The starting design is a 123-residue nanobody (VHH) set against a patch of loops on zebrafish leucine-rich repeat-containing protein 39 (lrrc39). Every structure and effect described here is predicted by computer rather than measured.

Target: MTGVTVCCGTVNSIKALWETRIKKTKDDLKKEKEQKDRRAVGRLTGAWEDRIILAKLKEKIVTEEGRVILRIEKEEWKTLPPALVQLSQIQEWQLHRIGLQRIPRFISSFQSLIVLDLSRNSVTEIPKEIGKLTRLRELLLSYNRVSYVPEELGCCENLEKLELAMNRDLDELPTQLSNLKKLSHLDLSMNQFTTIPDCVVNLPSLEWLDMGSNILETLPDNIHRMEKLHTLWLPRNELEYLPDNISRMKSLDTLVLSKNKLRDIPPLMEGMSNLRFVNFRDNPLTYDVTLPDLNEDVEEEENDREMFGREFMNFYIQEARKRGSQNFTSVLNVMLEGVSETA

Starting nanobody: EVQVVESGGGLVQPGGSLRLSCAASGFTFSRYSYAMAWYRQAPGNQHERVAIITSGGSTNYPDSVKGRFTISRDNAKNTGYLQMNSLKSEDTAVYYCAARYWGEGFRPEYDYWGQGTQVTVSS

Co-folded model of the target and the binder:
Amino acid sequence: MTGVTVCCGTVNSIKALWETRIKKTKDDLKKEKEQKDRRAVGRLTGAWEDRIILAKLKEKIVTEEGRVILRIEKEEWKTLPPALVQLSQIQEWQLHRIGLQRIPRFISSFQSLIVLDLSRNSVTEIPKEIGKLTRLRELLLSYNRVSYVPEELGCCENLEKLELAMNRDLDELPTQLSNLKKLSHLDLSMNQFTTIPDCVVNLPSLEWLDMGSNILETLPDNIHRMEKLHTLWLPRNELEYLPDNISRMKSLDTLVLSKNKLRDIPPLMEGMSNLRFVNFRDNPLTYDVTLPDLNEDVEEEENDREMFGREFMNFYIQEARKRGSQNFTSVLNVMLEGVSETA
Amino acid sequence: EVQVVESGGGLVQPGGSLRLSCAASGFTFSRYSYAMAWYRQAPGNQHERVAIITSGGSTNYPDSVKGRFTISRDNAKNTGYLQMNSLKSEDTAVYYCAARYWGEGFRPEYDYWGQGTQVTVSS
């Protein structure tokens, strides 16, 4: 939306508005002329149009560290022309902010493709032909409009990294995604997932998972099946409880749970020896605890450690255990006093 | 500004049905940009989410109401619904409608809550 909303303006503001509109008009007219020129070339011969487009595409090819890369940034390419298949030796597509609306079905011709980076475009679907890319190691589609992932993605047997962050209508994945035996990095943040899908829990090699800023209310009881997971980002969800089995995630190093609805911390998490970083900030924990401050002047920034860090977690668990025992004793004493009074 | 208003609560016998409505103003429901949820709170309890419908149309329910409650929305009427069947005494609570909006390029963090509508299930 490039409309200009001007609540009030000076002479300079009005001038700037006019200059902006003049520039936009010039850009629009340039685009129209370019479209007419392309159509005229097409009417002459299809072979000439292909040569012109191919020459433009070849200018976008770079070679870095032995890889052949198609790199286009901040230039409008709503679609990719079929002539691109003549460059099927390309190993990486790095196409950012080009307004791309679809991944072409001829993507299957790019059998050498290792990295497909289409971040920050307008892609609405992943074609089933993606499953033909058996050498693909990275598929990066964050900041797009993908609402459906085809089951054929499970055929990309060498895929190691999948990013689908900020595809705001994405809320499910195909069961075949669990076939990705090498997938170690999965970003599903800023979407509409209400659960962690079973196919994600069943990924055998997953090491890094981000599902922050979704609508998760619970975690699956079998989350401990994720034996290689060392980093789990779950901030800004609606989690009310953690399953006890989370304590069985022996590889877990980093766990971010800020801005959820957690009421307590499972006591068995005290034994998670690999857990180095844990964050419980902005959760309505039942007990109000504050870490003792032993070195005020030297450790000013450690006073900002409230509700996060392993030290806080263990202190909370110990205090909850103590206060639970004290509450039970107090209730028992009241009960005994009440019986004595009525007797 | 965004507002949601619940209606349709009341007194009903066990086994009965009610249909709650959530009228929204200040934004238009979009199949792909809005999620809508129903929460309930009985006295002395915390809020419980009993249904959610995503912009893509996916729904989720806790086991306590699964099979009995159905969430839906009518984008033309800018209204969401909660159909509650086979009501039990433990369903007695104030029911709240909430809406969440995901905007282009920025993710608003607003939960818009109505004032609630009372549902009482008793013989």

Numbering runs sequentially along each chain, with no antibody scheme. In the binder's CDR2 loop, Thr54, Ser55 and Ser58 hydrogen bond to a target patch made of Asp169, Asp171 and Gln192. In CDR3, Trp102 lies against the target's Arg168, Gln192 and Ile215, while Arg100 pairs with target Glu238. The framework joins in too, with Arg49 forming salt bridges to the target's Glu217 and Glu238. Each design below edits the best binder so far, called the reference.

The Y101F/F106Y change in CDR3 is predicted to be neutral for binding. Position 101 stays off the target with either residue. Unlike Phe106, the new tyrosine rests on target Met166 and Met190 and hydrogen bonds to the backbone of Ser213. The pose shifts, however, and binder Gln46 and Glu104 lose polar contacts, which may cancel the gain. The reference stands.

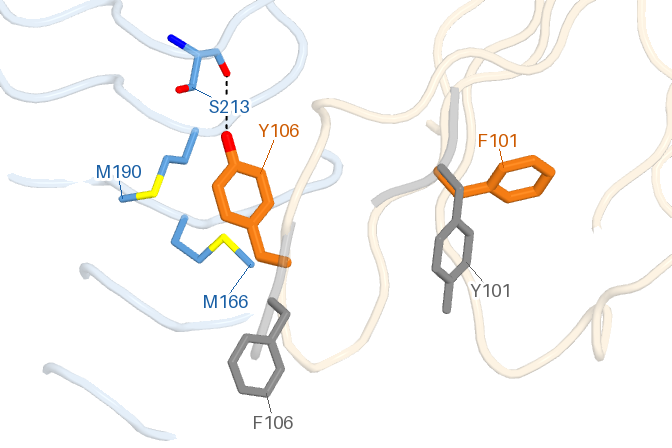
Y101F/F106Y near target Met166, Met190 and Ser213, with old side chains in gray, new ones in orange and target residues in blue. Only one of the repeated predictions is pictured each time, with dashes for its possible hydrogen bonds; some don't hold up in repeat predictions, and the text doesn't count them.

What S58K/F106Y does, basically, is leave predicted binding as it was, so it is not kept. Lys58 trades serine's hydrogen bond to target Asp171 for one to that residue's backbone. In another shifted pose, Tyr106 meets target Arg120 and Tyr143, which suggests it has no single preferred site.

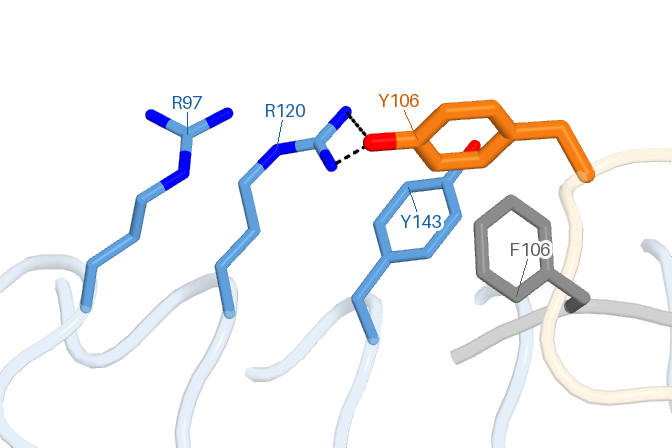
F106Y with target Arg97, Arg120 and Tyr143, the old binder overlaid on the new pose.

Taken as a pair, G103M/F106Y appears binding-neutral in the model and is also set aside. Gly103's backbone hydrogen bond to target Arg168 disappears, and both new side chains only graze the target. As the binder moves, the backbones of its Arg31 and Trp102 bond to Arg168 instead, perhaps compensating.

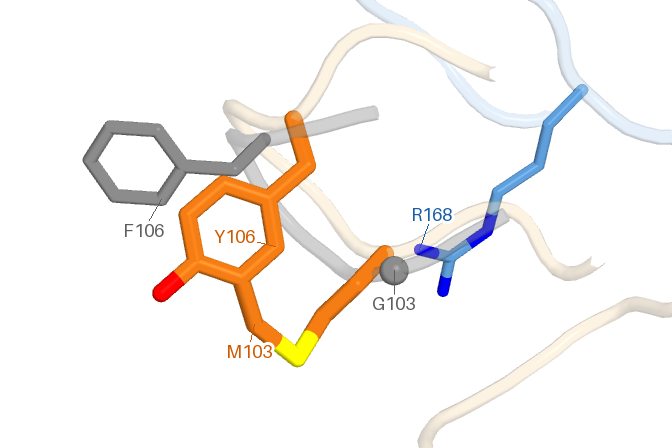
G103M/F106Y beside target Arg168.

Consider S55T/F106Y. Relative to the reference, predicted affinity is slightly raised. Thr55 keeps serine's hydrogen bonds to target Gln192 but leans on Asp169 instead of bonding to it, and Tyr106 gains contact with target Met190. The pose also shifts, so the source of the gain is unclear. Both edits carry forward.

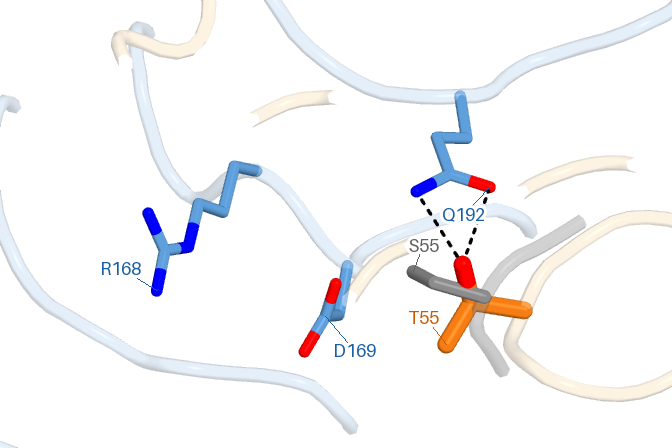
S55T among target Arg168, Asp169 and Gln192.

The R100I/G103E change hurts predicted binding badly and is dropped. Arg100 had touched target Ile215 and paired with Glu238, while Gly103 bonded to target Arg168. The new design has no reliable pose to inspect. Removing a positive charge and adding a negative one may suit this largely acidic surface poorly.

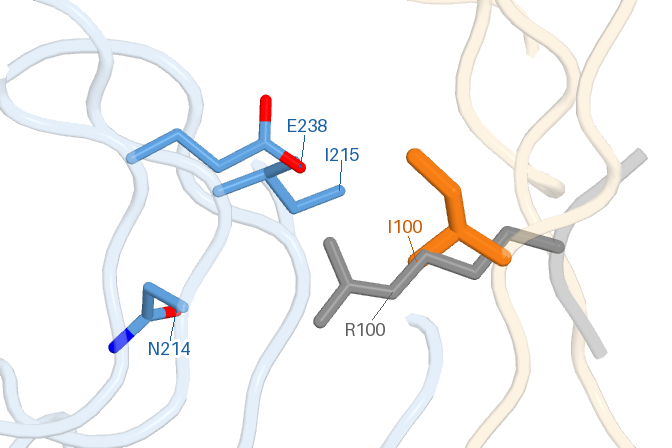
R100I with target Asn214, Ile215 and Glu238.

What I52V/T55S does is boost predicted binding slightly. The shorter Val52 keeps contact with target Thr194 but lets go of Ile215, while the restored Ser55 regains its hydrogen bond to target Asp169. That bond may outweigh the lost packing, though the edits are not tested separately. This becomes the reference.

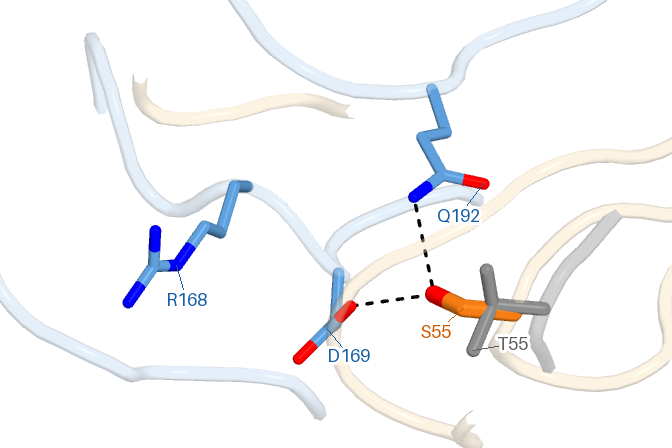
T55S among target Arg168, Asp169 and Gln192.

Taken together, R31S/Y32G/V52I/G56R appears to favor binding in the model. Positions 31 and 32 have no stable target contact before or after, and Ile52 returns to target Ile215. Where Gly56 only brushed target Asp171, Arg56 forms salt bridges with Asp171 and Glu172, lies along Asp169 and hydrogen bonds to the backbone of Ser147. A long, positive side chain in this acidic patch is a plausible explanation, though not an isolated one. All four edits are kept.

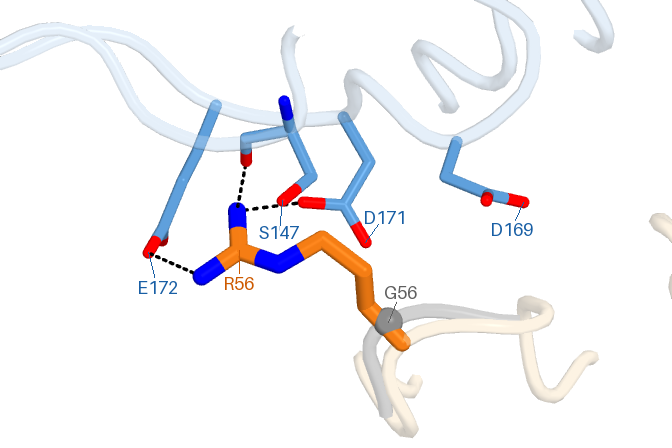
G56R with target Ser147, Asp169, Asp171 and Glu172.

Consider T54Q. Predicted affinity is sharply lowered, and threonine stays. Thr54 hydrogen bonds to target Asp171 and sits against Gln192, whereas glutamine loses that bond and reaches for the Gln192 backbone. The binder's Arg56 also loses both salt bridges. The longer side chain seems to upset the network around Asp171, and new hydrogen bonds elsewhere do not make up for it.

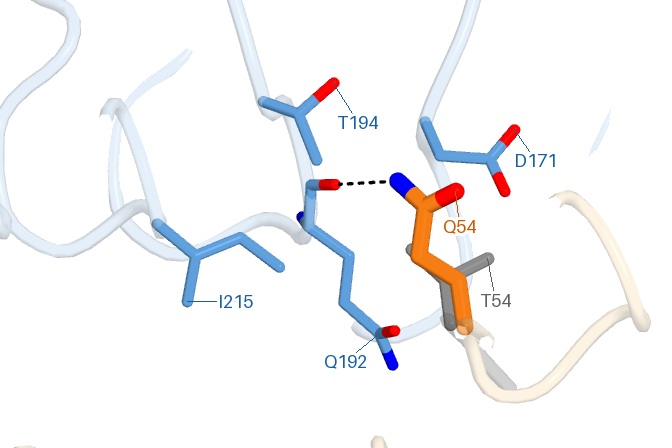
T54Q with target Asp171, Gln192, Thr194 and Ile215.

The R56K change helps predicted binding and enters the reference. Lysine makes the same contacts as arginine, including the salt bridges to target Asp171 and Glu172, so contacts alone do not explain the improvement. Its smaller charged tip may simply fit more comfortably.

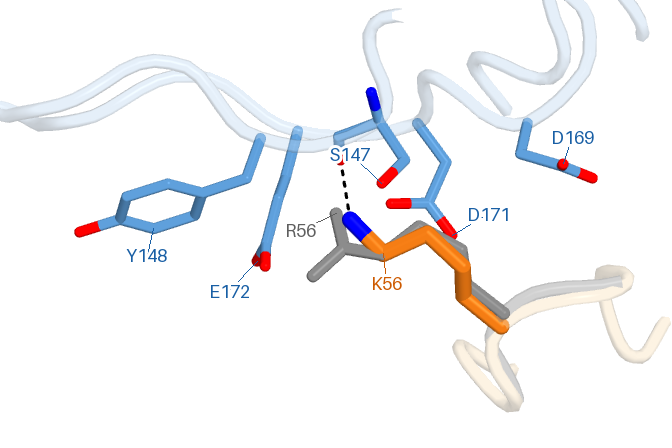
R56K with target Ser147, Tyr148, Asp169, Asp171 and Glu172.

What G105Y/Y106G/R107Y does, basically, is leave modelled binding where it was. Tyr106 had settled against target Met166, Met190 and Ser213, and glycine gives up most of that contact. Previously uninvolved, position 105 now skims target Leu29 and position 107 rests on target Ile22 and Lys26, while binder Lys56 loses its bridge to target Glu172. Gains and losses may balance, and the reference is unchanged.

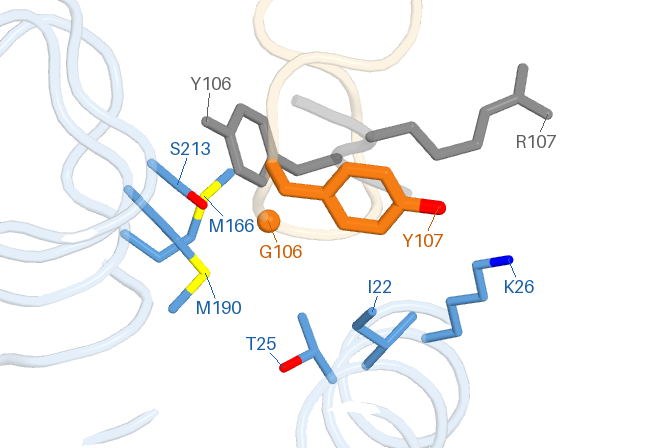
Y106G/R107Y with target Ile22, Thr25, Lys26, Met166, Met190 and Ser213, the old binder overlaid on the new pose.

Taken as a set, K56F/W102V/P108Y appears to strongly disfavor binding in the model and is discarded. It removes Lys56's charge, the Trp102 ring that spanned target Arg168, Asn191, Gln192 and Ile215, and the proline that touched target Arg236. No dependable pose emerges, and the blame cannot be assigned to one edit.

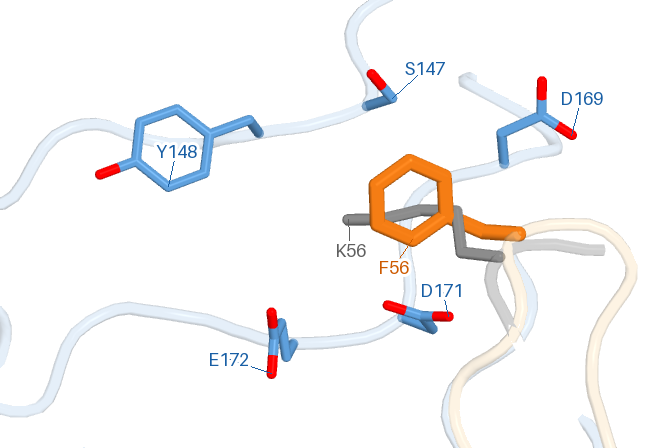
K56F with target Ser147, Tyr148, Asp169, Asp171 and Glu172.

Consider Y106G alone. Predicted affinity is neither raised nor lowered, so the reference holds. The tyrosine's packing and its hydrogen bond to target Ser213 go, while binder Trp102 trades contact with target Arg168 for Met190, Ser213 and Asn214. The ring at 106 looks dispensable, possibly because tryptophan can cover some of the same surface.

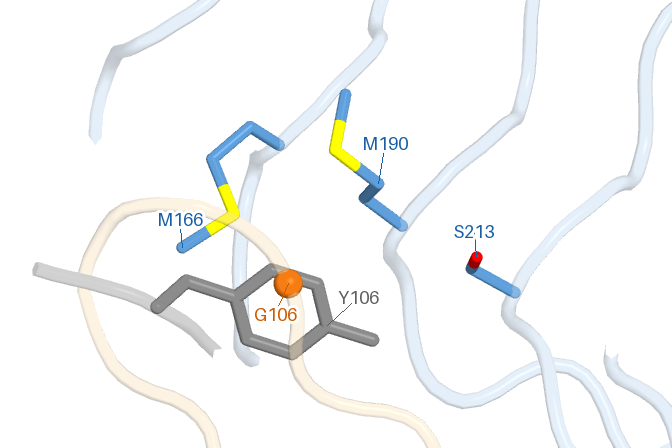
Y106G beside target Met166, Met190 and Ser213.

The P62K/G105Y/Y106G change helps predicted binding slightly. In the framework, Pro62 hardly reached target Glu217, but Lys62 forms salt bridges with both Glu217 and Glu240. Position 105 still has no lasting contact, and Gly106 again sheds the tyrosine's packing. Since Y106G alone is neutral, the new charge pairs are the likeliest cause, although P62K is never tested by itself. All three edits carry forward.

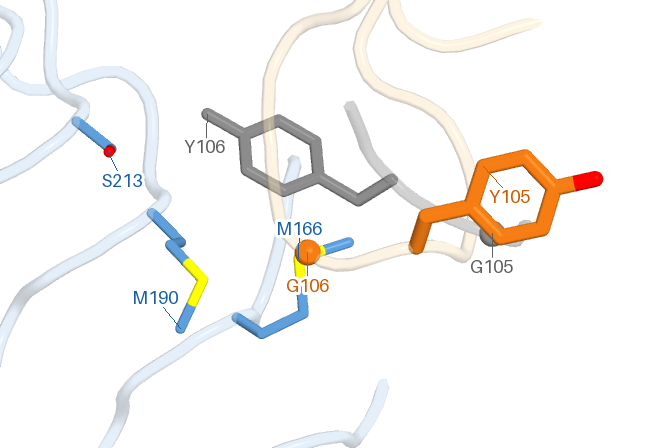
G105Y/Y106G with target Met166, Met190 and Ser213.

What R107W does is leave predicted binding essentially as it was. Arginine only grazes target Met166, and tryptophan only grazes Met190. A large ring probably offers little unless it is buried, and the edit is not kept.

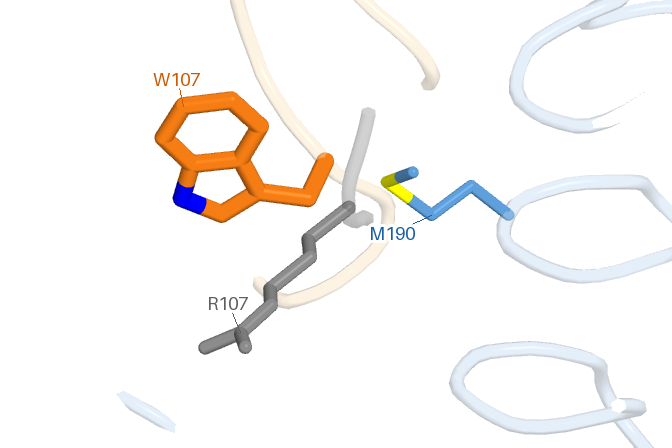
R107W near target Met190, the old binder overlaid on the new pose.

Taken on its own, R107Y appears binding-neutral in the model. Tyrosine exchanges arginine's light touch on target Met166 for equally light ones on Met190, Ser213 and Arg236, as befits a position at the rim of the interface. Arg107 stays.

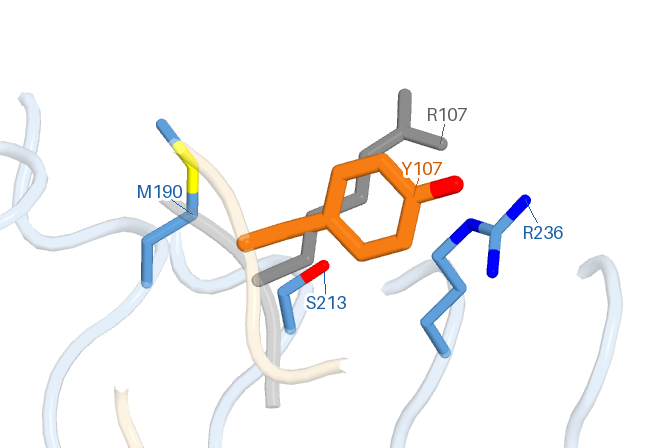
R107Y near target Met190, Ser213 and Arg236.

Consider T54Y. Predicted affinity falls far below that of the reference, which is retained. Threonine had fitted against target Asp171 and Gln192, hydrogen bonding to the former, and with tyrosine the binder cannot be placed with confidence. Alongside T54Q, this suggests there is little room at position 54.

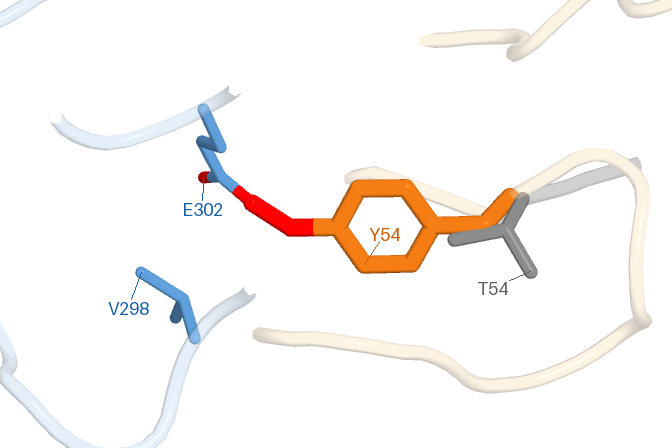
T54Y with target Val298 and Glu302, the old binder overlaid on the new pose.

The S33H/K56L change is predicted to be neutral for binding and is not adopted. Leu56 still touches target Ser147 and Asp169 but loses lysine's hydrogen bond to Ser147 and its salt bridge to Asp171. In CDR1, His33 keeps serine's hydrogen bonds to target Arg168 and Asp169 and adds packing and a backbone bond to Asp169. Histidine may be offsetting a loss, or packing may supply much of the value of position 56.

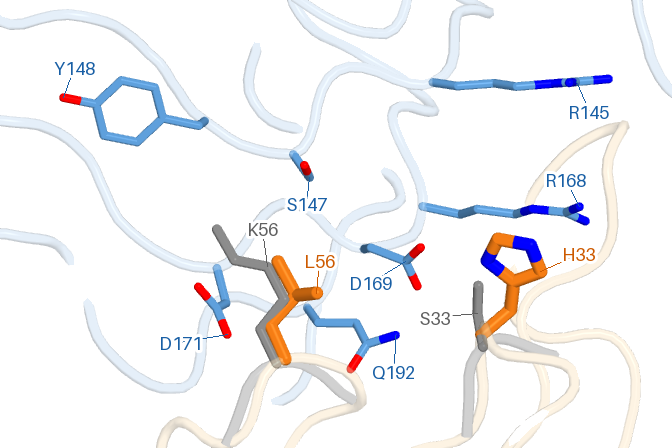
S33H/K56L with target Arg145, Ser147, Tyr148, Arg168, Asp169, Asp171 and Gln192.

The best design overall is the one produced by P62K/G105Y/Y106G. It differs from the start by R31S/Y32G/G56K/P62K/G105Y/F106G and is predicted to bind far better, with a confidently modelled interface.

Final nanobody: EVQVVESGGGLVQPGGSLRLSCAASGFTFSSGSYAMAWYRQAPGNQHERVAIITSKGSTNYKDSVKGRFTISRDNAKNTGYLQMNSLKSEDTAVYYCAARYWGEYGRPEYDYWGQGTQVTVSS

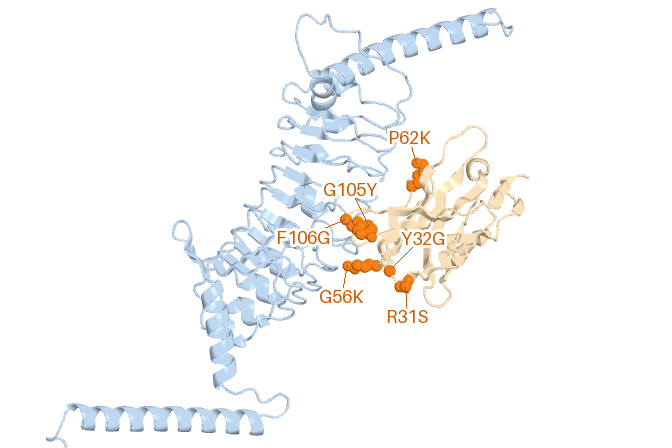
The final complex, with the target in pale blue, the binder in pale orange and side chains that differ from the start as orange spheres.

Against this target, the predictions favor a binder whose CDR2 closely matches the acidic patch around target Asp169 and Asp171. That means small hydroxyl side chains at binder positions 54 and 55 and a long one at 56, where lysine beats arginine and leucine is tolerated alongside His33. Positive framework residues, Arg49 and probably Lys62, suit the target's Glu217, Glu238 and Glu240.

The favored binder also keeps Ile52, Arg100 and Trp102 against target Ile215, and Gly103's backbone on target Arg168, although their individual contributions are not isolated. Aromatic rings at binder positions 105 to 107 bring little predicted benefit. What the predictions warn against is a larger residue at 54, or combined edits that strip out Arg100 with Gly103, or Lys56 with Trp102 and Pro108.